# Substitutions in a minibinder against an Oligoflexus response regulator

The target is a response regulator from Oligoflexus.

Target sequence: MTQERQAIILVIEDDDYCRDLLDQILTMNGYIVKVAHNGLEGLDMLHRVRPDLILLDMKMPVMNGWEFSRRLRLEKNNTVPFVIVSAAEDIQTRAQETGANGWLEKPFELESLLTIVESHLKKALNGNDGTRE

Starting binder: MLSREEARRRFRRLVRRYLNGEISFEEFKEEVEKVMREFEGSNDPEDKKLVERFSLVLNLAEFYQDKPDKLRAILRHALNI

Folding the sequences together gives this model.
Amino acid sequence: MTQERQAIILVIEDDDYCRDLLDQILTMNGYIVKVAHNGLEGLDMLHRVRPDLILLDMKMPVMNGWEFSRRLRLEKNNTVPFVIVSAAEDIQTRAQETGANGWLEKPFELESLLTIVESHLKKALNGNDGTRE
Amino acid sequence: MLSREEARRRFRRLVRRYLNGEISFEEFKEEVEKVMREFEGSNDPEDKKLVERFSLVLNLAEFYQDKPDKLRAILRHALNI
């Protein structure tokens, strides 16, 4: 019953402190965490690792989240869900433009982060096509 | 006007006092929020990043108040802010 595969979460976040802290928190909550410092590193990581969920920061210097999501869509057969994380009022618009599976507005409560992560991982495990149920 | 380095120094001092049991969570929160308010209205991306870091630590500390081992891990990490 408890021997399910640990879900892999890719965290794309340029702030060293926040990235390390998210890694620590998600690991403490039973997830395998892979980290990338920017969108370009994130795309490169996807060629090596198939995560179950991507947490994507929209404001990054080298490749912002919008450009990352655009390139992700051009990847053949890539259906990994992603949740955008942003401080901006335009988060809903950016989610629509990027086709994100969800969003989390900064600053966020930890419970909200854990809930949105669990929700999207449940959909992936049940074979849902990303349609809201 | 408070510089980011002075804000970090004040924050780390507050973290150490909270870790050592010298102040309560409510006192810690109040004092950190005072530091955060020094950057209210700033459009400097680096100020915004710092405030987001402080806010994240406060949220985590609040969530883990009743789980001492996890709280201590979070607060020790916060000394690297």
């Amino acid at each position: 019953m408890t021997q399910e595969r640990q879900a892999i979460i890719l965290v794309i976040e340029d702030d060293d402190y926040c990235r390390d802290l998210l890694d620590q928190i998600l690991t403490m909550n039973g997830y395998i965490v892979k980290v990338a410092h920017n969108g370009l590193e994130g795309l490169d990581m996807l060629h090596r690792v198939r995560p179950d969920l991507i947490l994507l920061d929209m404001k990054m210097p080298v490749m912002n989240g919008w450009e990352f999501s655009r390139r992700l869509r051009l990847e053949k057969n890539n259906t990994v869900p992603f949740v955008i994380v942003s401080a901006a009022e335009d988060i809903q618009t950016r989610a629509q433009e990027t086709g994100a599976n969800g969003w989390l507005e900064k600053p966020f409560e930890l419970e909200s982060l854990l809930t949105i992560v669990e929700s999207h991982l449940k959909k992936a495990l049940n074979g849902n096509d990303g349609t809201r149920e | 006007m408070l510089s980011r380095e002075e804000a970090r120094r004040r924050f780390r001092r507050l973290v150490r006092r909270y870790l050592n049991g010298e102040i309560s969570f409510e006192e810690f929160k109040e004092e950190v929020e005072k530091v955060m308010r020094e950057f209210e209205g700033s459009n400097d991306p680096e100020d915004k990043k710092l405030v987001e870091r402080f806010s994240l630590v406060l949220n985590l500390a609040e969530f883990y108040q009743d789980k001492p081992d996890k709280l201590r891990a979070i607060l020790r990490h916060a000394l690297n802010i």

All structures and effects on binding described here are computed by a structure prediction model, not measured in a laboratory.

## The rim at the target's M28 and N29

Step 1 makes K70→Y in helix 4 of the binder, and the design scores level with the starting sequence. The lysine lies against the target's M28. Tyrosine keeps that contact and adds a hydrogen bond to the M28 backbone, but the extra bond brings no predicted advantage. The starting design remains the current lead.

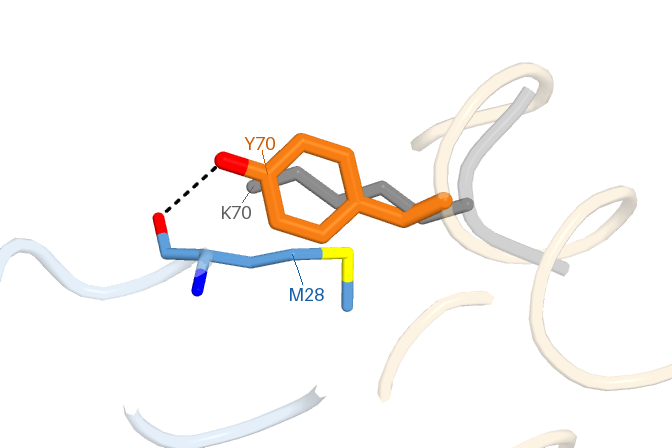
K70→Y beside the target's M28, with the old side chain in gray, the new one in orange and target residues in blue. Dashes in these pictures mark polar contacts in a single prediction; the description keeps to bonds found in a majority of the models.

Step 2 combines L56→V + Y64→F in helix 3, and the calculation disfavors the pair. In the current lead, L56 rests on the target's C18, L21 and F108, while Y64 touches L110 and hydrogen bonds to N29. Valine has less reach than leucine, and phenylalanine lacks tyrosine's hydroxyl. The model cannot place this variant reliably, so its contacts are unknown and neither substitution can be singled out.

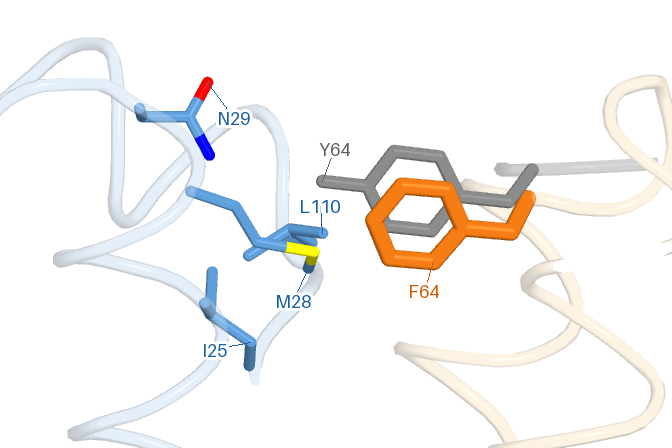
Y64→F with the target's I25, M28, N29 and L110.

Step 3 tries Y64→R alone, which ranks worse than the current lead. Again the binder's position on the target is uncertain. A flexible, charged arginine may be a poor substitute for a ring lying against the target's nonpolar L110, although there is no dependable structure to confirm this.

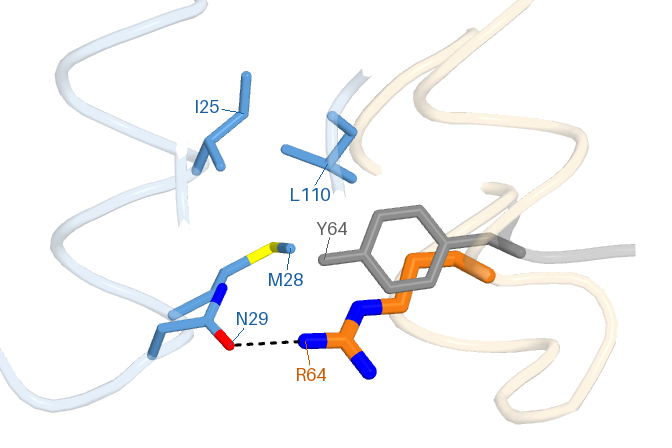
Y64→R with the target's I25, M28, N29 and L110.

## The binder's C-terminus and the middle of the interface

Step 4 introduces N80→R at the end of helix 4, and the modelled interface improves. Both asparagine and arginine only graze the target's Y17. Elsewhere, the binder's K49 gains a contact with the target's D15, but the contacts offer no clear explanation for the gain. This variant becomes the current lead.

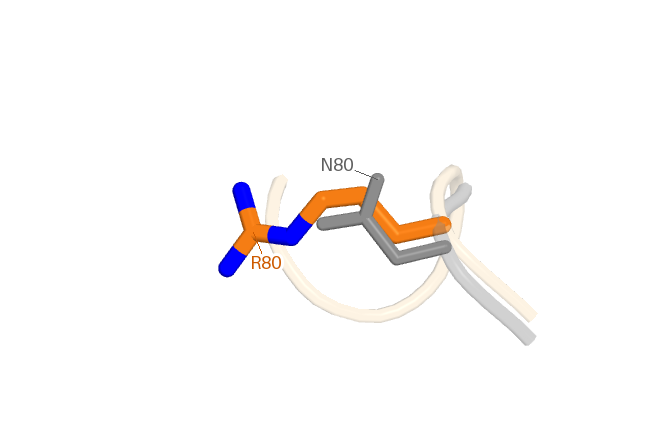
N80→R, with no target residue near enough to be drawn.

With L60→F + I81→V, step 5 scores far above the current lead. In helix 3, L60 sits against the target's L21, I25 and L110; phenylalanine keeps these partners and also reaches F108, while the binder's L56 loses touch with L21. At the C-terminus, valine lies on the target's Y17 just as isoleucine does. Fuller packing of the hydrophobic patch is one possible reason, but the two substitutions arrive together and the credit cannot be divided. Both are carried forward.

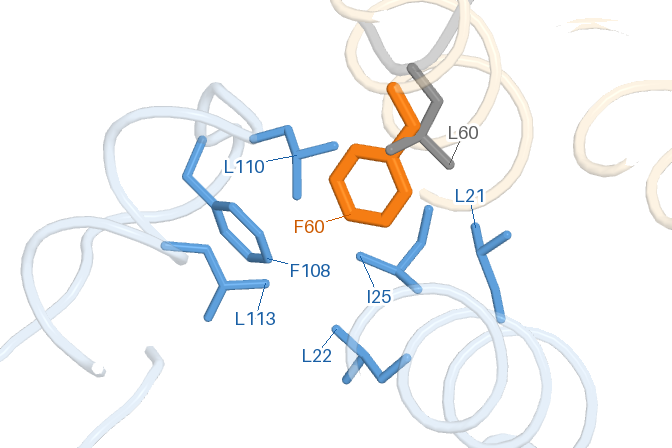
L60→F among the target's L21, L22, I25, F108, L110 and L113.

Step 6, I74→T in helix 4, is inferior by the score. Isoleucine packs against the target's I25, whereas the smaller, polar threonine merely brushes Q24, I25 and M28. The binder's E62 also ends up near the target's E109, putting two negative charges together. Loss of a snug nonpolar fit probably contributes, and I74 stays.

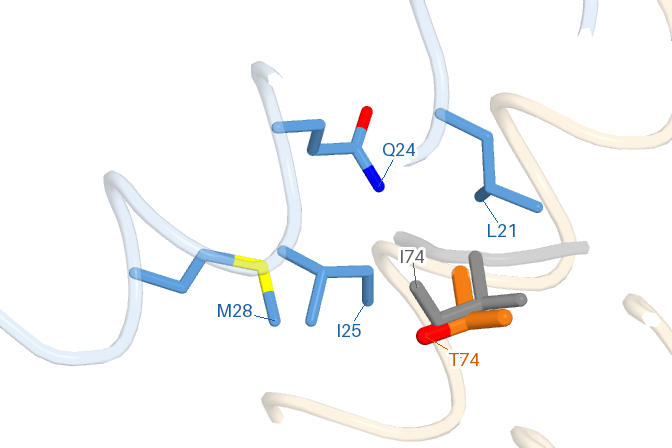
I74→T with the target's L21, Q24, I25 and M28.

In step 7, R53→L + I74→H makes the modelled interface deteriorate. Leucine at 53, in helix 3, keeps the arginine's contact with the target's Y17 but cannot form its salt bridge to D15. Histidine at 74 still touches I25, though with a flat, more polar side chain. The binder gains some packing through R8 and L56, but V57 and H77 leave the target's Y17, and A73 loses a backbone hydrogen bond with Q24. Either substitution could be responsible, and neither is kept.

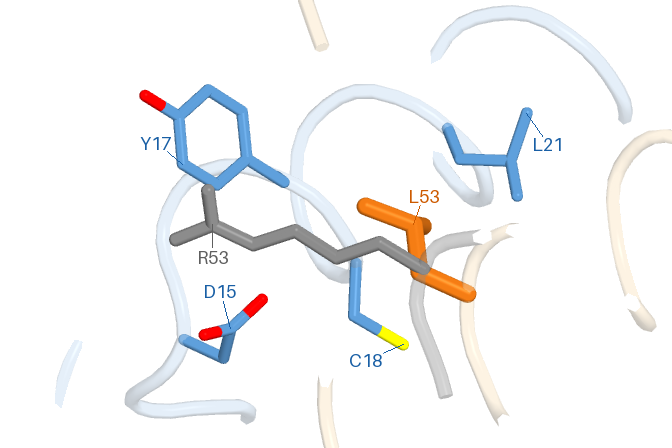
R53→L with the target's D15, Y17, C18 and L21.

## The flanks of helices 3 and 4

Step 8 makes F63→Y in helix 3, and the calculation shows no preference. Both rings lie against the target's L110, E111 and L114, and the added hydroxyl finds no hydrogen bond across the interface. The binder's E62 again approaches the target's E109, this time without an overall penalty, so that pairing need not be decisive. The current lead keeps F63.

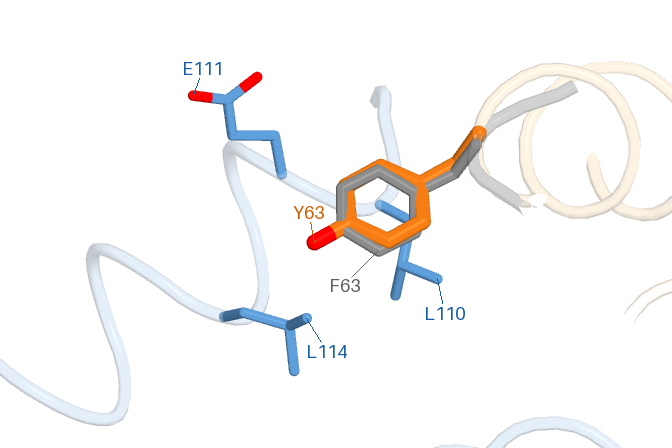
F63→Y with the target's L110, E111 and L114.

H77→F, in step 9, ranks about even with the current lead. In helix 4, phenylalanine covers the same target residues as histidine: Y17, D20 and L21. The binder's N59, Y64 and I74 each pick up a little packing, to no net effect. The site seems to accept a ring with or without histidine's nitrogens, and H77 is retained.

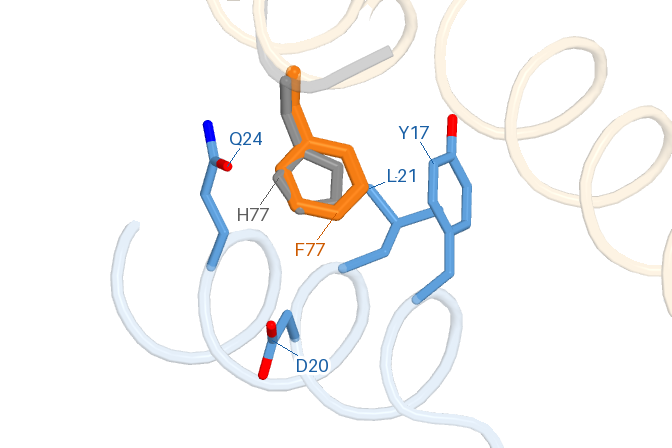
H77→F with the target's Y17, D20, L21 and Q24.

Step 10 tests A73→Q, also in helix 4, and the score is essentially unchanged. The hydrogen bond with the target's Q24 survives, as suits a bond made through the backbone. The longer glutamine reaches the target's M28, and so does the binder's I74. As in step 1, more contact with M28 earns nothing, and the current lead stands.

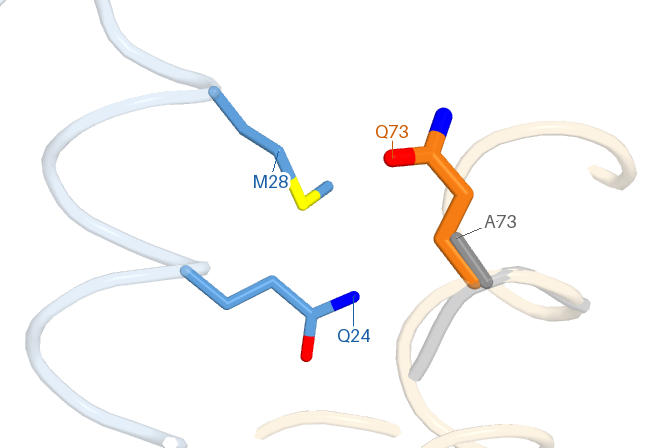
A73→Q with the target's Q24 and M28.

Step 11 pairs N59→F + H77→Y and ranks far worse. In helix 3, N59 hydrogen bonds to the backbone of the target's F108 and touches E109. Phenylalanine packs along P107, F108 and E109 but cannot make that bond. Tyrosine at 77 keeps the histidine's contacts and adds a hydrogen bond to the target's D20, while the binder's K49 slips off D15.

Since phenylalanine is tolerated at 77, suspicion falls on position 59, where a backbone polar group of the target may be left covered without a partner. Tyrosine at 77 is not tested alone, however, so this remains an inference. The pair is discarded.

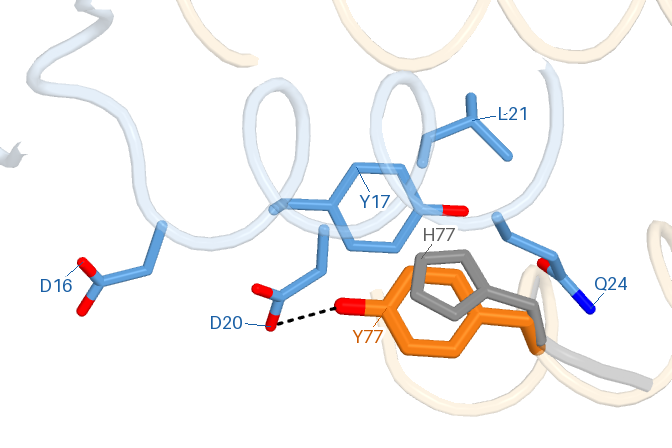
H77→Y with the target's D16, Y17, D20, L21 and Q24.

Step 12 places V81→Y at the C-terminus, and it scores below the current lead. Valine touches only the target's Y17; tyrosine spreads over D16, Y17 and D20 and hydrogen bonds to D20. Yet the binder's H77 gives up Y17 and L21 for Q24, and K49 loses D15, despite added packing by L56 and Y64. The large ring appears to gain its contacts at a neighbor's expense, so V81 stays.

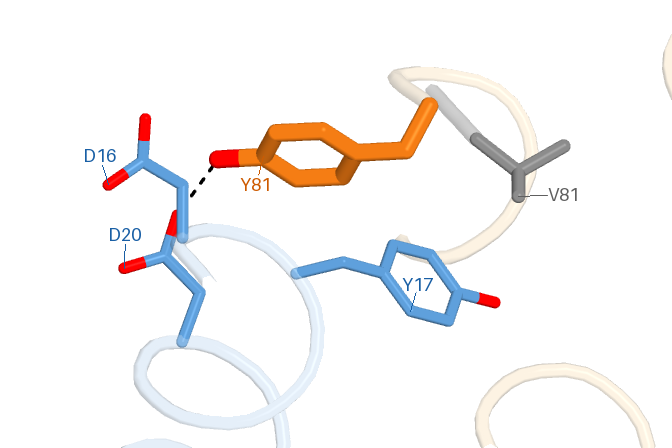
V81→Y with the target's D16, Y17 and D20.

## The hydrophobic patch around the target's I25

Step 13 brings F60→W + Y64→A, a combination the calculation strongly disfavors. Tryptophan keeps the phenylalanine's contacts, extends to the target's L22 and L113, and hydrogen bonds to the F108 backbone. Alanine abandons the tyrosine's contact with M28 and its bond to N29, and scarcely reaches L110. The binder's A73 also loses its bond with Q24. The large ring may shift the helices, the alanine may leave a gap, or both; neither substitution is kept.

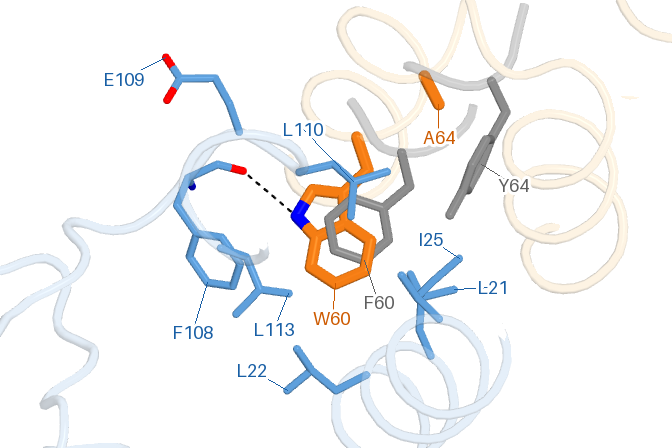
F60→W + Y64→A with the target's L21, L22, I25, F108, E109, L110 and L113.

Step 14, Y64→L, is neither superior nor inferior by the score. Leucine loses the hydrogen bond to the target's N29 and the contact with M28, but still packs against L110. Set beside the arginine result, this suggests that nonpolar cover for L110 matters more than the hydrogen bond. It also hints that L56→V contributes to the decline in step 2, though that is untested. The current lead keeps Y64.

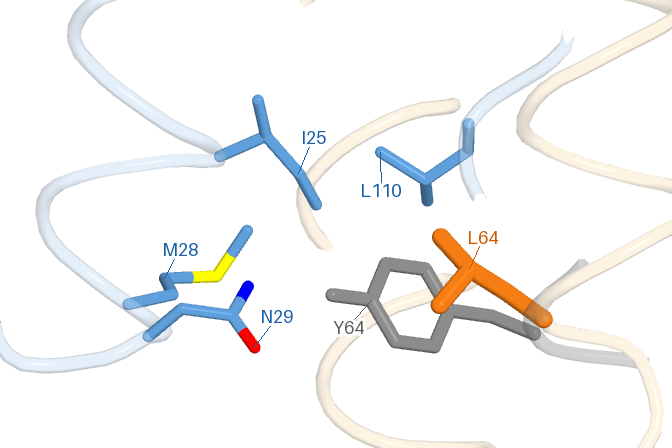
Y64→L with the target's I25, M28, N29 and L110.

With F60→I in step 15, the modelled interface holds steady. Isoleucine touches the target's L21 and I25 but no longer F108 or L110. Other binder residues adjust: L56 regains L21, I74 reaches M28 and R53 packs against D15, while Y64 leaves M28 and H77 leaves Y17. The ring at 60 is apparently dispensable, which weakens the packing explanation for step 5. With no gain, F60 stays.

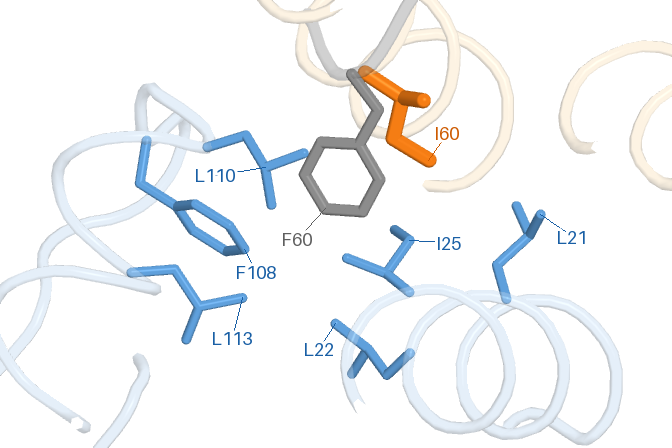
F60→I among the target's L21, L22, I25, F108, L110 and L113.

Step 16 tries I74→M, and the design ranks worse. Methionine keeps the contact with the target's I25 and adds L21, and the binder's H77 gains Q24, so lost contacts do not explain the result. Every variant that replaces I74 falls behind, one of them with a second substitution. The site may prefer isoleucine's particular size and branched shape over nonpolar character alone, and I74 is retained.

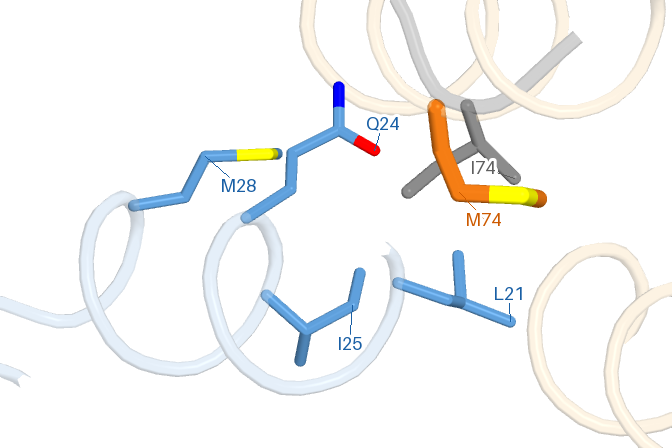
I74→M with the target's L21, Q24, I25 and M28.

F60→V, in step 17, scores on a par with the current lead. Of the phenylalanine's partners on the target, valine keeps only I25. The binder's L56 again covers L21, I74 reaches M28, and a backbone hydrogen bond between A78 and the target's Y17 appears as the one between A73 and Q24 disappears. Neighbors seem able to compensate for a smaller nonpolar residue at 60. The current lead is unchanged.

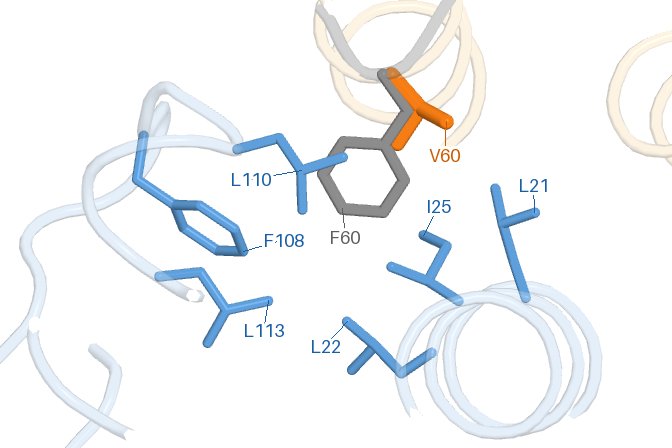
F60→V among the target's L21, L22, I25, F108, L110 and L113.

## The loop at the target's K106 and P107

Step 18 makes E52→L in helix 3, and the calculation favors it. Glutamate forms a salt bridge with the target's K106, whereas leucine packs against both K106 and P107. The binder's L56 also gains P107, and H77 gains Q24. An exposed salt bridge competes with water and can be worth little, so nonpolar packing on the proline and the lysine's hydrocarbon stem plausibly offers more. This variant becomes the current lead.

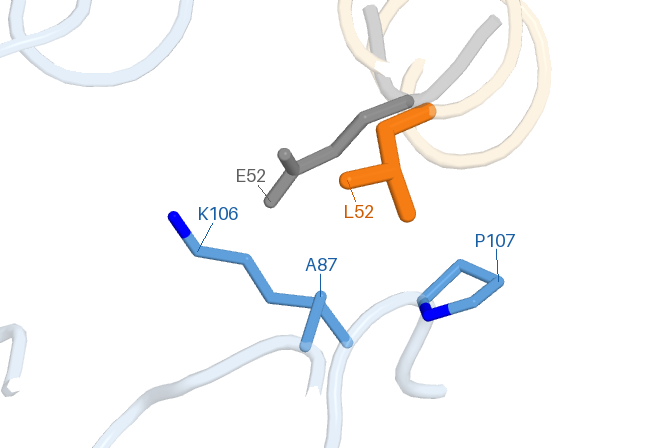
E52→L with the target's A87, K106 and P107.

## What this target wants from a binder

The best design overall carries E52→L + L60→F + N80→R + I81→V. It scores far above the starting binder, and its interface is predicted with confidence.

Final binder: MLSREEARRRFRRLVRRYLNGEISFEEFKEEVEKVMREFEGSNDPEDKKLVLRFSLVLNFAEFYQDKPDKLRAILRHALRV

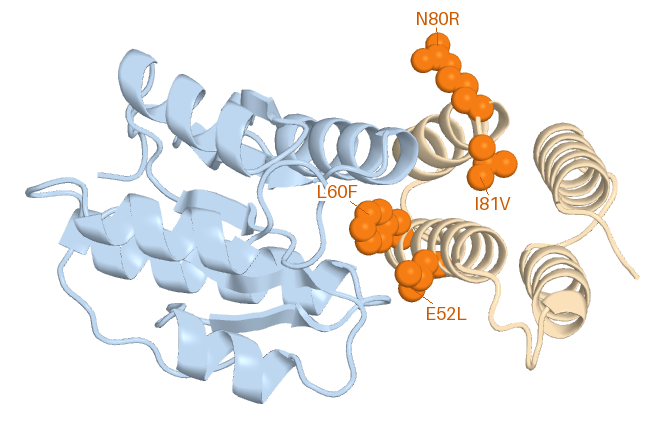
The whole final complex, with the target in pale blue, the binder in pale orange and the side chains that differ from the start as orange spheres.

The predictions favor a nonpolar core over the target's L21, I25, F108 and L110, extended to P107. On the binder, that means leucine at 52 and 56, isoleucine at 74, and a hydrophobic residue at 60, where phenylalanine, isoleucine and valine perform alike. Tyrosine or leucine suits 64, and rings serve at 63 and 77. Valine at 81 belongs to the largest gain, though its own share is unknown, and arginine at 80 is favored for reasons the contacts leave open.

Among polar contacts, the predictions support keeping the bond from the binder's N59 to the target's F108 backbone and the salt bridge from R53 to D15, although each is removed only alongside another substitution. They disfavor arginine at 64, threonine or methionine at 74, a bulky ring at 81, and tryptophan at 60 combined with alanine at 64. Extra contacts alone are a poor guide: none of the variants whose new side chain adds a hydrogen bond to the target is predicted to bind better.